The target is 5-hydroxyisourate hydrolase from Neognathae, or possibly one domain of it: MAEVGKGTLTTHVLNTATGLPAAGLAVRLAQLQEPGPQWTELAQRHTDADGRCQSLLAPEQAKAGTYKLHFETAEYWQGLGHTSFYPFVEVIFIITDPTQKLHVPLLISPYSYTTYRGS

The starting design is a 93-residue minibinder: SSEAEARALEFRREAVRILLRILRYMARNGYDDDVIELIDEILEFMARGDLTREEIERIIARARALIESAHTGEELQSLLRQLLDAFERRLRQ

This is the structural model for those sequences.
């Protein structure tokens, strides 16, 4: 049974040095305007204690298009006493079917990151 | 205890390293939805703190099923076995 109130887009941020969630990390979602090149901000969140952002894109906001997640990773690392190679991380992706749930996780270290299309 | 915390940290680091290798394999060889679901489940459990015995056993069972699947190639089977072995060691801790 689908969860009531769950958005169509979620993320999960993991600190790969510890294998623990990256909690309290600022995340912003934007959609590319057409014609571009401007972005329209849709949401601002912080990852929760489990490193997750729920409901980044509510069903009524969802449409096909190009989207960007912006992760304030350097600020997160600075708070832990580490210097990040990246000033932030942006993940740009395409939504083709806005009726389906989409999960876009991010695995981070101070000098690398990995993202993938989750489930 | 601090010894238990150290063992938990070592396990988490090992699990993450293996998960990253699996993701790299799939980037070269193709996206496998069932493997992605396993990865996401492992990350979900790890996010909530230490895995319970039941969670570890569930992950072991799912990894074993994927290893035995006709669609899983030899190299991916090897990586999944490394993941399974790590979780089996954790179960004994």
């Amino acid at each position: 049974m689908a969860e009531v109130g769950k958005g169509t887009l979620t993320t999960h941020v993991l600190n790969t040095a510890t294998g623990l969630p990256a909690a309290g990390l600022a995340v912003r979602l934007a959609q590319l305007q057409e014609p571009g090149p401007q972005w329209t901000e849709l949401a601002q969140r912080h990852t929760d204690a489990d490193g997750r952002c729920q409901s980044l894109l509510a069903p009524e906001q969802a449409k096909a298009g190009t989207y960007k997640l912006h992760f304030e990773t350097a600020e997160y690392w600075q708070g832990l006493g580490h210097t990040s190679f990246y000033p932030f991380v942006e993940v740009i992706f395409i939504i083709t079917d806005p009726t389906q749930k989409l999960h876009v996780p991010l695995l981070i270290s101070p000098y690398s990151y990995t993202t993938y299309r989750g489930s | 205890s601090s010894e238990a915390e150290a063992r938990a940290l070592e396990f988490r680091r090992e699990a993450v390293r293996i998960l990253l290798r699996i993701l790299r394999y799939m980037a070269r060889n193709g996206y496998d939805d069932d493997v992605i679901e396993l990865i996401d489940e492992i990350l979900e459990f790890m996010a909530r703190g230490d895995l319970t015995r039941e969670e570890i056993e569930r992950i072991i069972a799912r990894a074993r099923a994927l290893i035995e699947s006709a669609h899983t190639g030899e190299e991916l089977q090897s990586l999944l076995r490394q993941l399974l072995d790590a979780f089996e060691r954790r179960l004994r801790q």

The site combines target strand residues, including Leu14, Gly19 to Pro21, Arg52, Leu107 and Thr114, with loops at Thr16 to Thr18, Asp50 and Tyr116 to Ser119. The binder lays its first two helices across this surface. Each trial makes substitutions in the incumbent, the best binder so far, and is judged against it. Every gain, loss or lack of change described here is a computed estimate, as is every structure, and none is measured.

Trial 1 changes arginine 12 to phenylalanine in helix 1, where the arginine rests against target Gly19 and Leu20. The substitution is predicted to be harmful and is dropped. The ring touches the same two residues, so the contacts do not explain the loss, though arginine's charge or flexibility may matter.

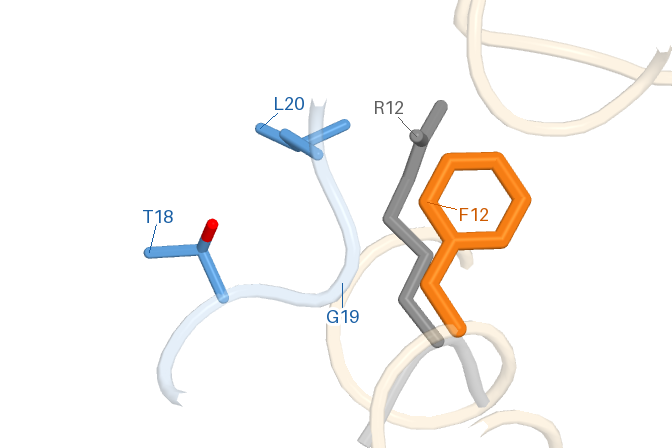
Arginine 12 to phenylalanine is shown with the old side chain in gray, the new one in orange, and target Thr18, Gly19 and Leu20 in blue. In every panel, a dashed line is a polar contact in that particular model; only those that persist from model to model count as bonds in the text.

Trial 2 combines leucine 9 to alanine in helix 1 with glutamate 44 to aspartate in helix 2. The leucine touches target Thr18, and the glutamate forms a salt bridge with target Arg52. The pair is computed to be favorable and gives a new incumbent. Ala9 has no lasting contact, Asp44 keeps the salt bridge, and binder Arg13 loses its hydrogen bond to the backbone of target Ala17. A shorter acid may hold the charge pair with less flexibility to give up, but neither substitution can be credited alone.

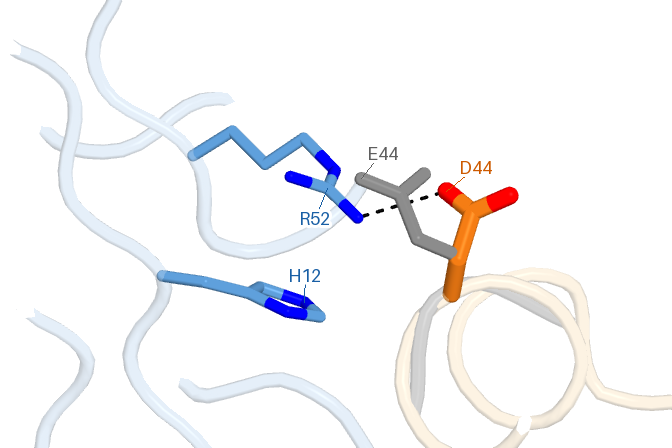
Glutamate 44 to aspartate is shown beside target His12 and Arg52.

Trial 3 changes tyrosine 31 to glutamine in the loop between the helices, and isoleucine 39 to tyrosine in helix 2. Tyr31 lies against target Arg117 and hydrogen-bonds to its backbone, while Ile39 grazes target Tyr116. The calculation strongly disfavors the pair. Gln31 keeps the bond but not the packing, Tyr39 meets target Leu107 and Tyr116, and binder Leu43 leaves target Leu14. Lost loop packing or crowding by the new ring could be responsible.

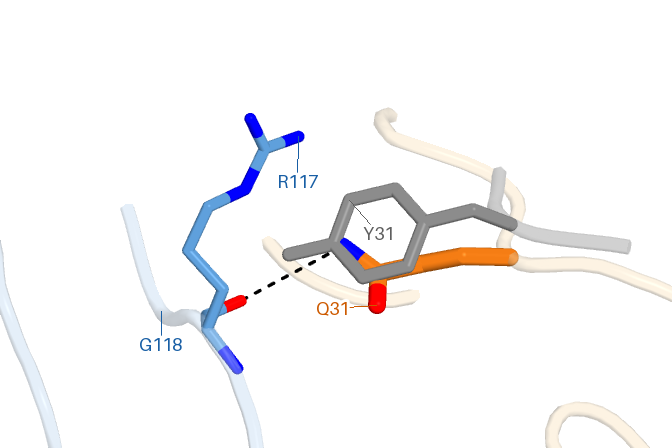
Tyrosine 31 to glutamine is shown with target Arg117 and Gly118.

Trial 4 makes two helix 1 substitutions, arginine 12 to leucine and leucine 23 to phenylalanine. In this incumbent, Arg12 hydrogen-bonds to the backbone of target Thr18 besides touching Gly19 and Leu20, and binder Leu23 leans on target Tyr116. Together they are predicted to be very damaging. Leu12 keeps the packing but cannot make the bond. Phe23 spreads onto target Leu107 and Thr114 while binder Leu20 loses both, suggesting that the ring displaces its neighbor.

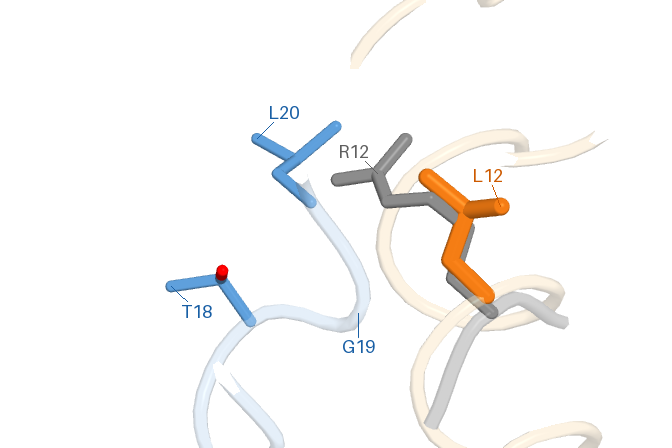
Arginine 12 to leucine appears beside target Thr18, Gly19 and Leu20.

Trial 5 changes aspartate 40 to asparagine and methionine 46 to phenylalanine, both in helix 2. Asp40 touches target Tyr116 and hydrogen-bonds to it and to the side chain and backbone of target Ser119; Met46 covers target Gly19. The result is computed to be highly unfavorable. Asn40 keeps the Tyr116 bond but trades Ser119 for the backbone of target Gly118, and Phe46 only skims target Gly19 to Pro21. Both losses may contribute.

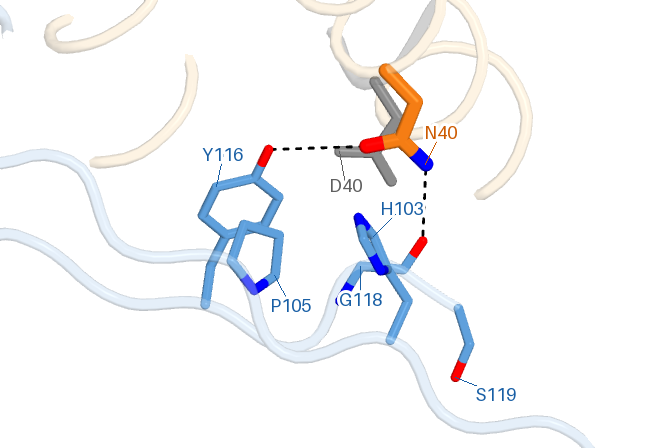
Aspartate 40 to asparagine is shown with target Tyr116, Gly118 and Ser119.

Trial 6 changes leucine 43 to glutamine, where helix 2 meets target Leu14. This is predicted to be harmless but no improvement, so the incumbent stays. Gln43 still touches Leu14, reaches target His12 and hydrogen-bonds to target Tyr116. The new bond may just repay the cost of taking an amide out of water.

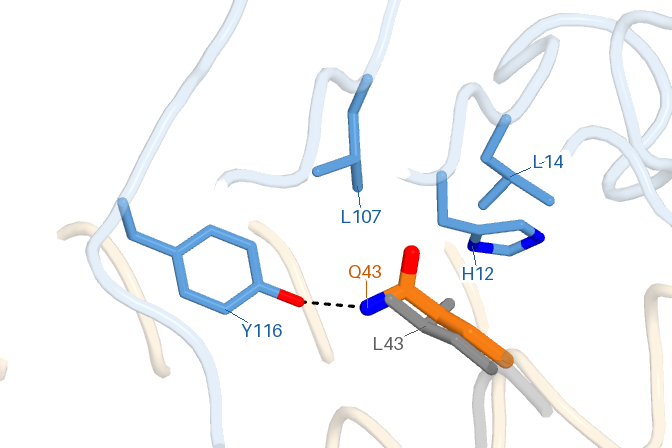
Leucine 43 to glutamine is shown among target His12, Leu14, Leu107 and Tyr116.

Trial 7 changes tyrosine 31 to arginine, replacing the loop residue that lies on target Arg117 and bonds to its backbone. The substitution is predicted to be helpful and joins the incumbent. Arg31 keeps both contacts and adds a hydrogen bond to the backbone of target Gly118. Arginine's reach and several donors probably suit this stretch of backbone well enough to outweigh the nearby positive charge of Arg117.

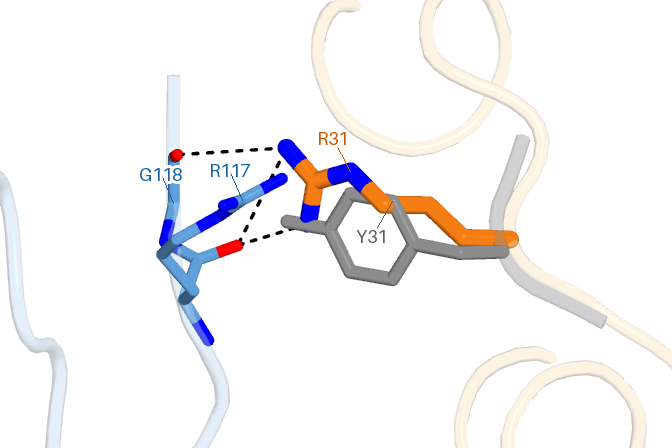
Tyrosine 31 to arginine appears with target Arg117 and Gly118.

Trial 8 pairs arginine 12 to tyrosine with arginine 31 to methionine. These arginines bond to the target backbone, the first at Thr18 and the second at Arg117 and Gly118. The pair is heavily disfavored by the calculation. Tyr12 retains only the packing on target Gly19 and Leu20, and Met31 hardly reaches Arg117. New contacts elsewhere, including a salt bridge from binder Asp33 to Arg117, apparently cannot replace the backbone bonds.

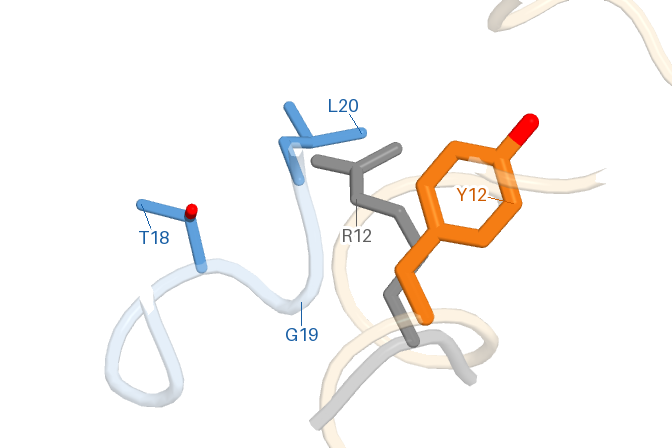
Arginine 12 to tyrosine is shown against target Thr18, Gly19 and Leu20.

Trial 9 changes glutamate 37 to proline at a helix 2 position that just brushes target Ser119. It is computed to be unfavorable. The proline brushes Ser119 too, and binder Leu43 gains contact with target Leu107. The cost more likely lies within the helix, since proline lacks the backbone hydrogen used in helical bonding.

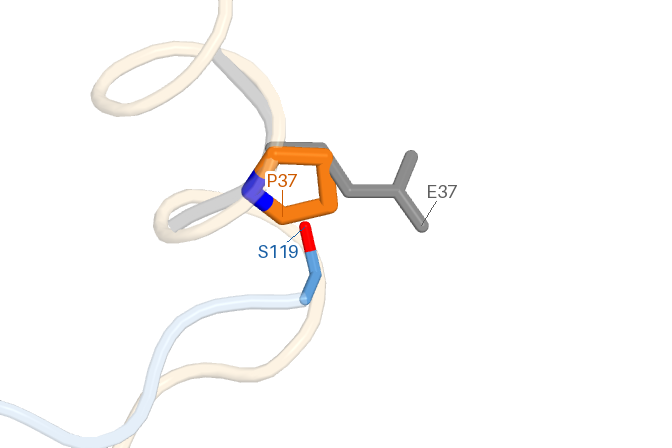
Glutamate 37 to proline is shown near target Ser119.

Trial 10 changes aspartate 40 to valine, replacing the acid that bonds to target Tyr116 and Ser119. The prediction is that this is very harmful. Val40 touches target Gly118 but makes none of those bonds, and binder Arg31, Ile36 and Leu43 lose contacts with target Gly118, Tyr116 and Leu14, respectively. The aspartate's bonds may therefore help seat the surrounding interface.

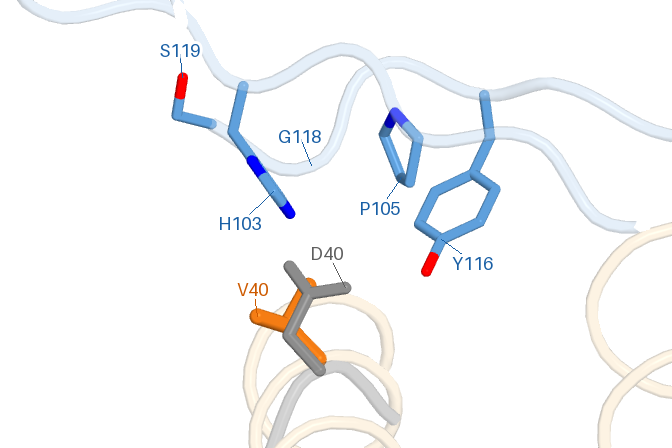
Aspartate 40 to valine appears beside target Tyr116, Gly118 and Ser119.

Trial 11 combines glutamate 37 to glutamine with aspartate 40 to glutamine. The glutamate grazes target Ser119, while the aspartate bonds to it and to target Tyr116. The calculation disfavors the combination. Gln37 remains peripheral, and Gln40 bonds to target His103 and Tyr116 and rests on the latter. It no longer holds Ser119, which plausibly accounts for the loss, although two negative charges also disappear.

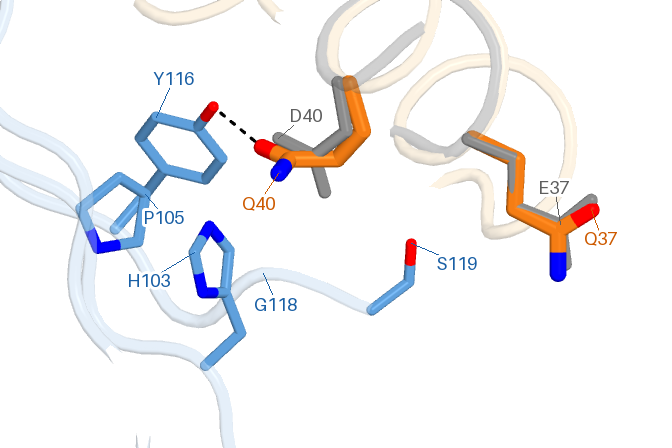
Aspartate 40 to glutamine and glutamate 37 to glutamine are shown with target His103, Tyr116 and Ser119.

Trial 12 changes valine 16 to isoleucine in helix 1 and leucine 43 to valine in helix 2. The old residues touch target Thr16 and Leu14, respectively. The pair is predicted to be severely damaging. Ile16 extends to target Leu14 and Gly19, and Val43 touches target His12 and Leu14, but binder Leu20 loses target Leu107 and binder Met46 loses Gly19. The altered shapes may gain local contacts at their neighbors' expense.

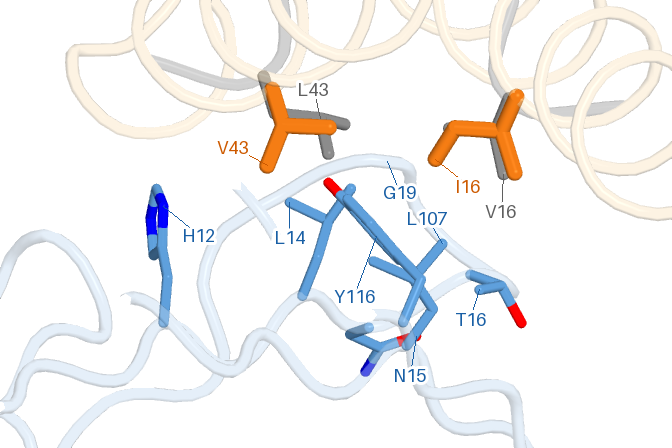
Valine 16 to isoleucine and leucine 43 to valine are shown among target His12, Leu14, Thr16 and Gly19.

Trial 13 changes leucine 43 to glycine and alanine 47 to valine in helix 2. Leu43 rests on target Leu14, and Ala47 fits against target Pro21 and Asp50. This design is computed to be unfavorable. Gly43 has only a faint contact with target His12, and Val47 keeps Asp50 but loses Pro21. Lost packing and glycine's tendency to loosen helices are both possible causes.

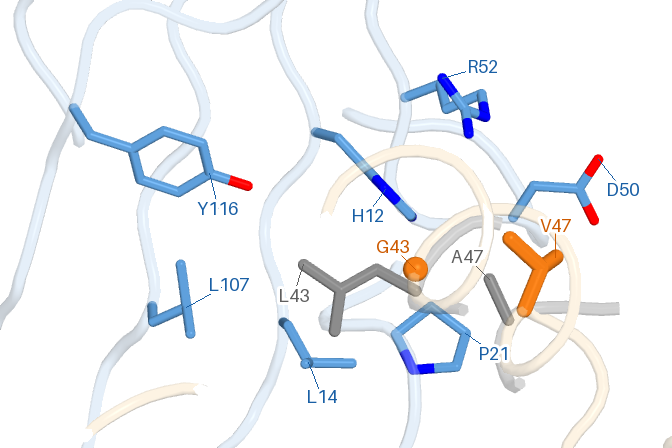
Alanine 47 to valine and leucine 43 to glycine appear with target His12, Leu14, Pro21 and Asp50.

Trial 14 pairs arginine 31 to leucine with glutamate 37 to phenylalanine. Arg31 bonds to the backbone of target Arg117 and Gly118, while Glu37 skims target Ser119. The substitutions are predicted to be harmful. Both new side chains make only glancing contact, although binder Asp33 gains a salt bridge with Arg117. The missing backbone bonds are the likeliest cause.

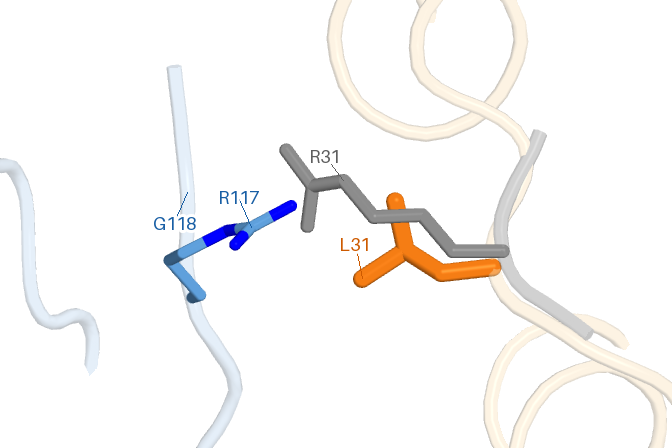
Arginine 31 to leucine is shown beside target Arg117 and Gly118.

Trial 15 changes aspartate 40 to asparagine alone, at the position bonded to target Tyr116 and Ser119. It is disfavored by the calculation. Asn40 bonds to Tyr116 and the backbone of target Gly118, while binder Arg31 switches from Gly118 to the Ser119 backbone. A charged group with two acceptor oxygens seems to suit this spot better than an amide. The larger loss in trial 5 hints that Phe46 carries its own cost, though the incumbents differ.

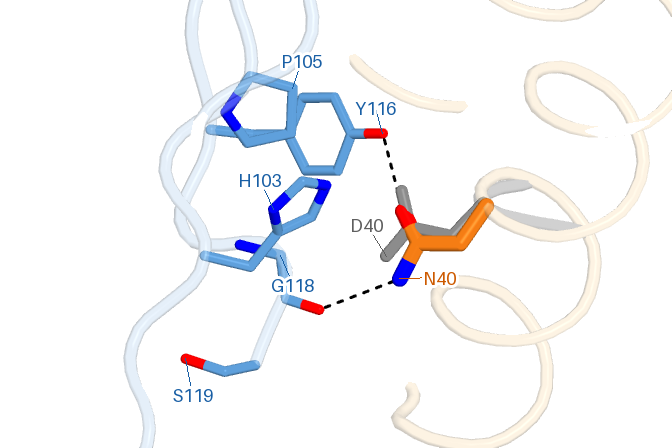
Aspartate 40 to asparagine appears among target His103, Tyr116, Gly118 and Ser119.

Trial 16 changes leucine 23 to aspartate, where helix 1 leans on target Tyr116. This is computed to be strongly unfavorable. Asp23 leaves Tyr116 and scarcely reaches target Thr114. A short, charged side chain is probably a poor replacement for nonpolar packing against the ring.

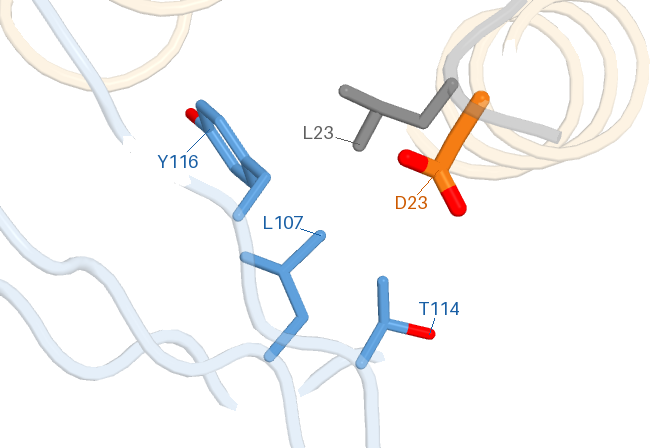
Leucine 23 to aspartate is shown with target Leu107, Thr114 and Tyr116.

Trial 17 changes the binder's leucine 20 to alanine in helix 1, where the leucine sits on target Leu107 and Thr114. The substitution is predicted to be very damaging. Ala20 holds no lasting contact, and its methyl group presumably leaves this strand surface uncovered.

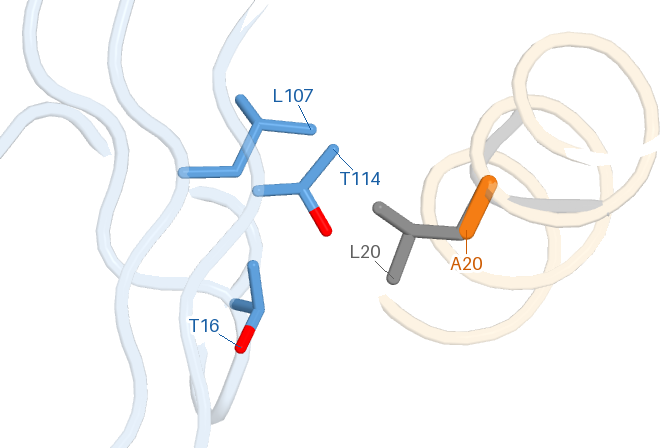
Leucine 20 to alanine appears beside target Thr16, Leu107 and Thr114.

Trial 18 changes leucine 23 to phenylalanine alone, at the contact with target Tyr116. The calculation strongly disfavors it. Phe23 touches target Thr114 and Tyr116, and binder Leu43 gains Tyr116, but binder Leu20 loses target Leu107 and Thr114, and binder Arg13 leaves target Ala17. As in trial 4, the ring appears to push a useful leucine off its patch.

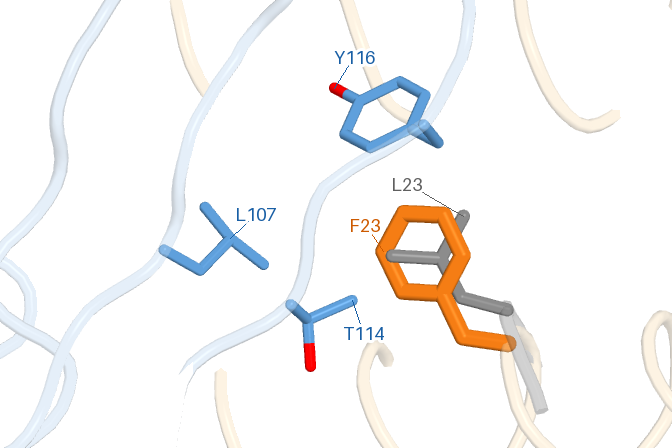
Leucine 23 to phenylalanine is shown against target Leu107, Thr114 and Tyr116.

The best design is the incumbent from trial 7, carrying leucine 9 to alanine, tyrosine 31 to arginine and glutamate 44 to aspartate. It is computed to be far more favorable than the start, and its interface is predicted with confidence.

Its sequence is: SSEAEARAAEFRREAVRILLRILRYMARNGRDDDVIELIDEILDFMARGDLTREEIERIIARARALIESAHTGEELQSLLRQLLDAFERRLRQ

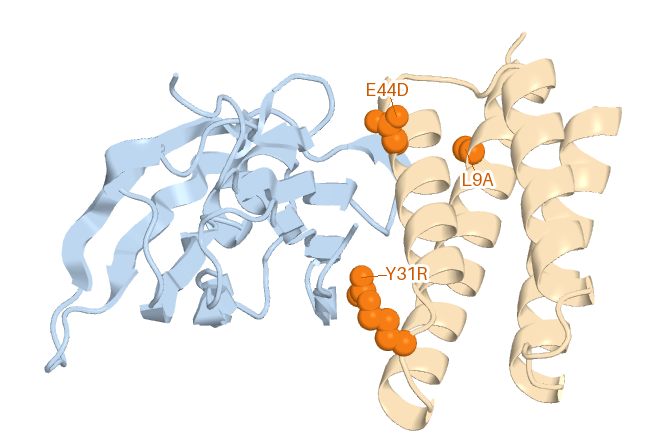
The whole final complex is shown with the target in pale blue, the binder in pale orange and the side chains that differ from the start as orange spheres.

Against this target, the predictions favor closely fitted nonpolar side chains bordered by specific polar contacts. Binder positions 20 and 23 do best with leucine, the first covering target Leu107 and Thr114 and the second meeting target Tyr116. Position 43, over target Leu14, accepts leucine or glutamine. Binder Val16, Met46 and Ala47 complete the packing, though the evidence for keeping them comes only from paired substitutions.

Among the polar contacts, the predictions favor aspartate at binder position 40 for target Tyr116 and Ser119, arginine at 31 for the backbone of target Arg117 and Gly118, and arginine at 12 beside target Thr18 to Leu20. An acid at 44 pairs with target Arg52, with aspartate favored in combination with alanine at 9. The calculation argues against shrinking binder Leu20, placing an acid or an aromatic ring at 23, neutralizing Asp40, exchanging Arg12 or Arg31 for a hydrophobic residue, or putting proline at 37 in helix 2. It also disfavors added bulk that wins contacts by dislodging a neighbor.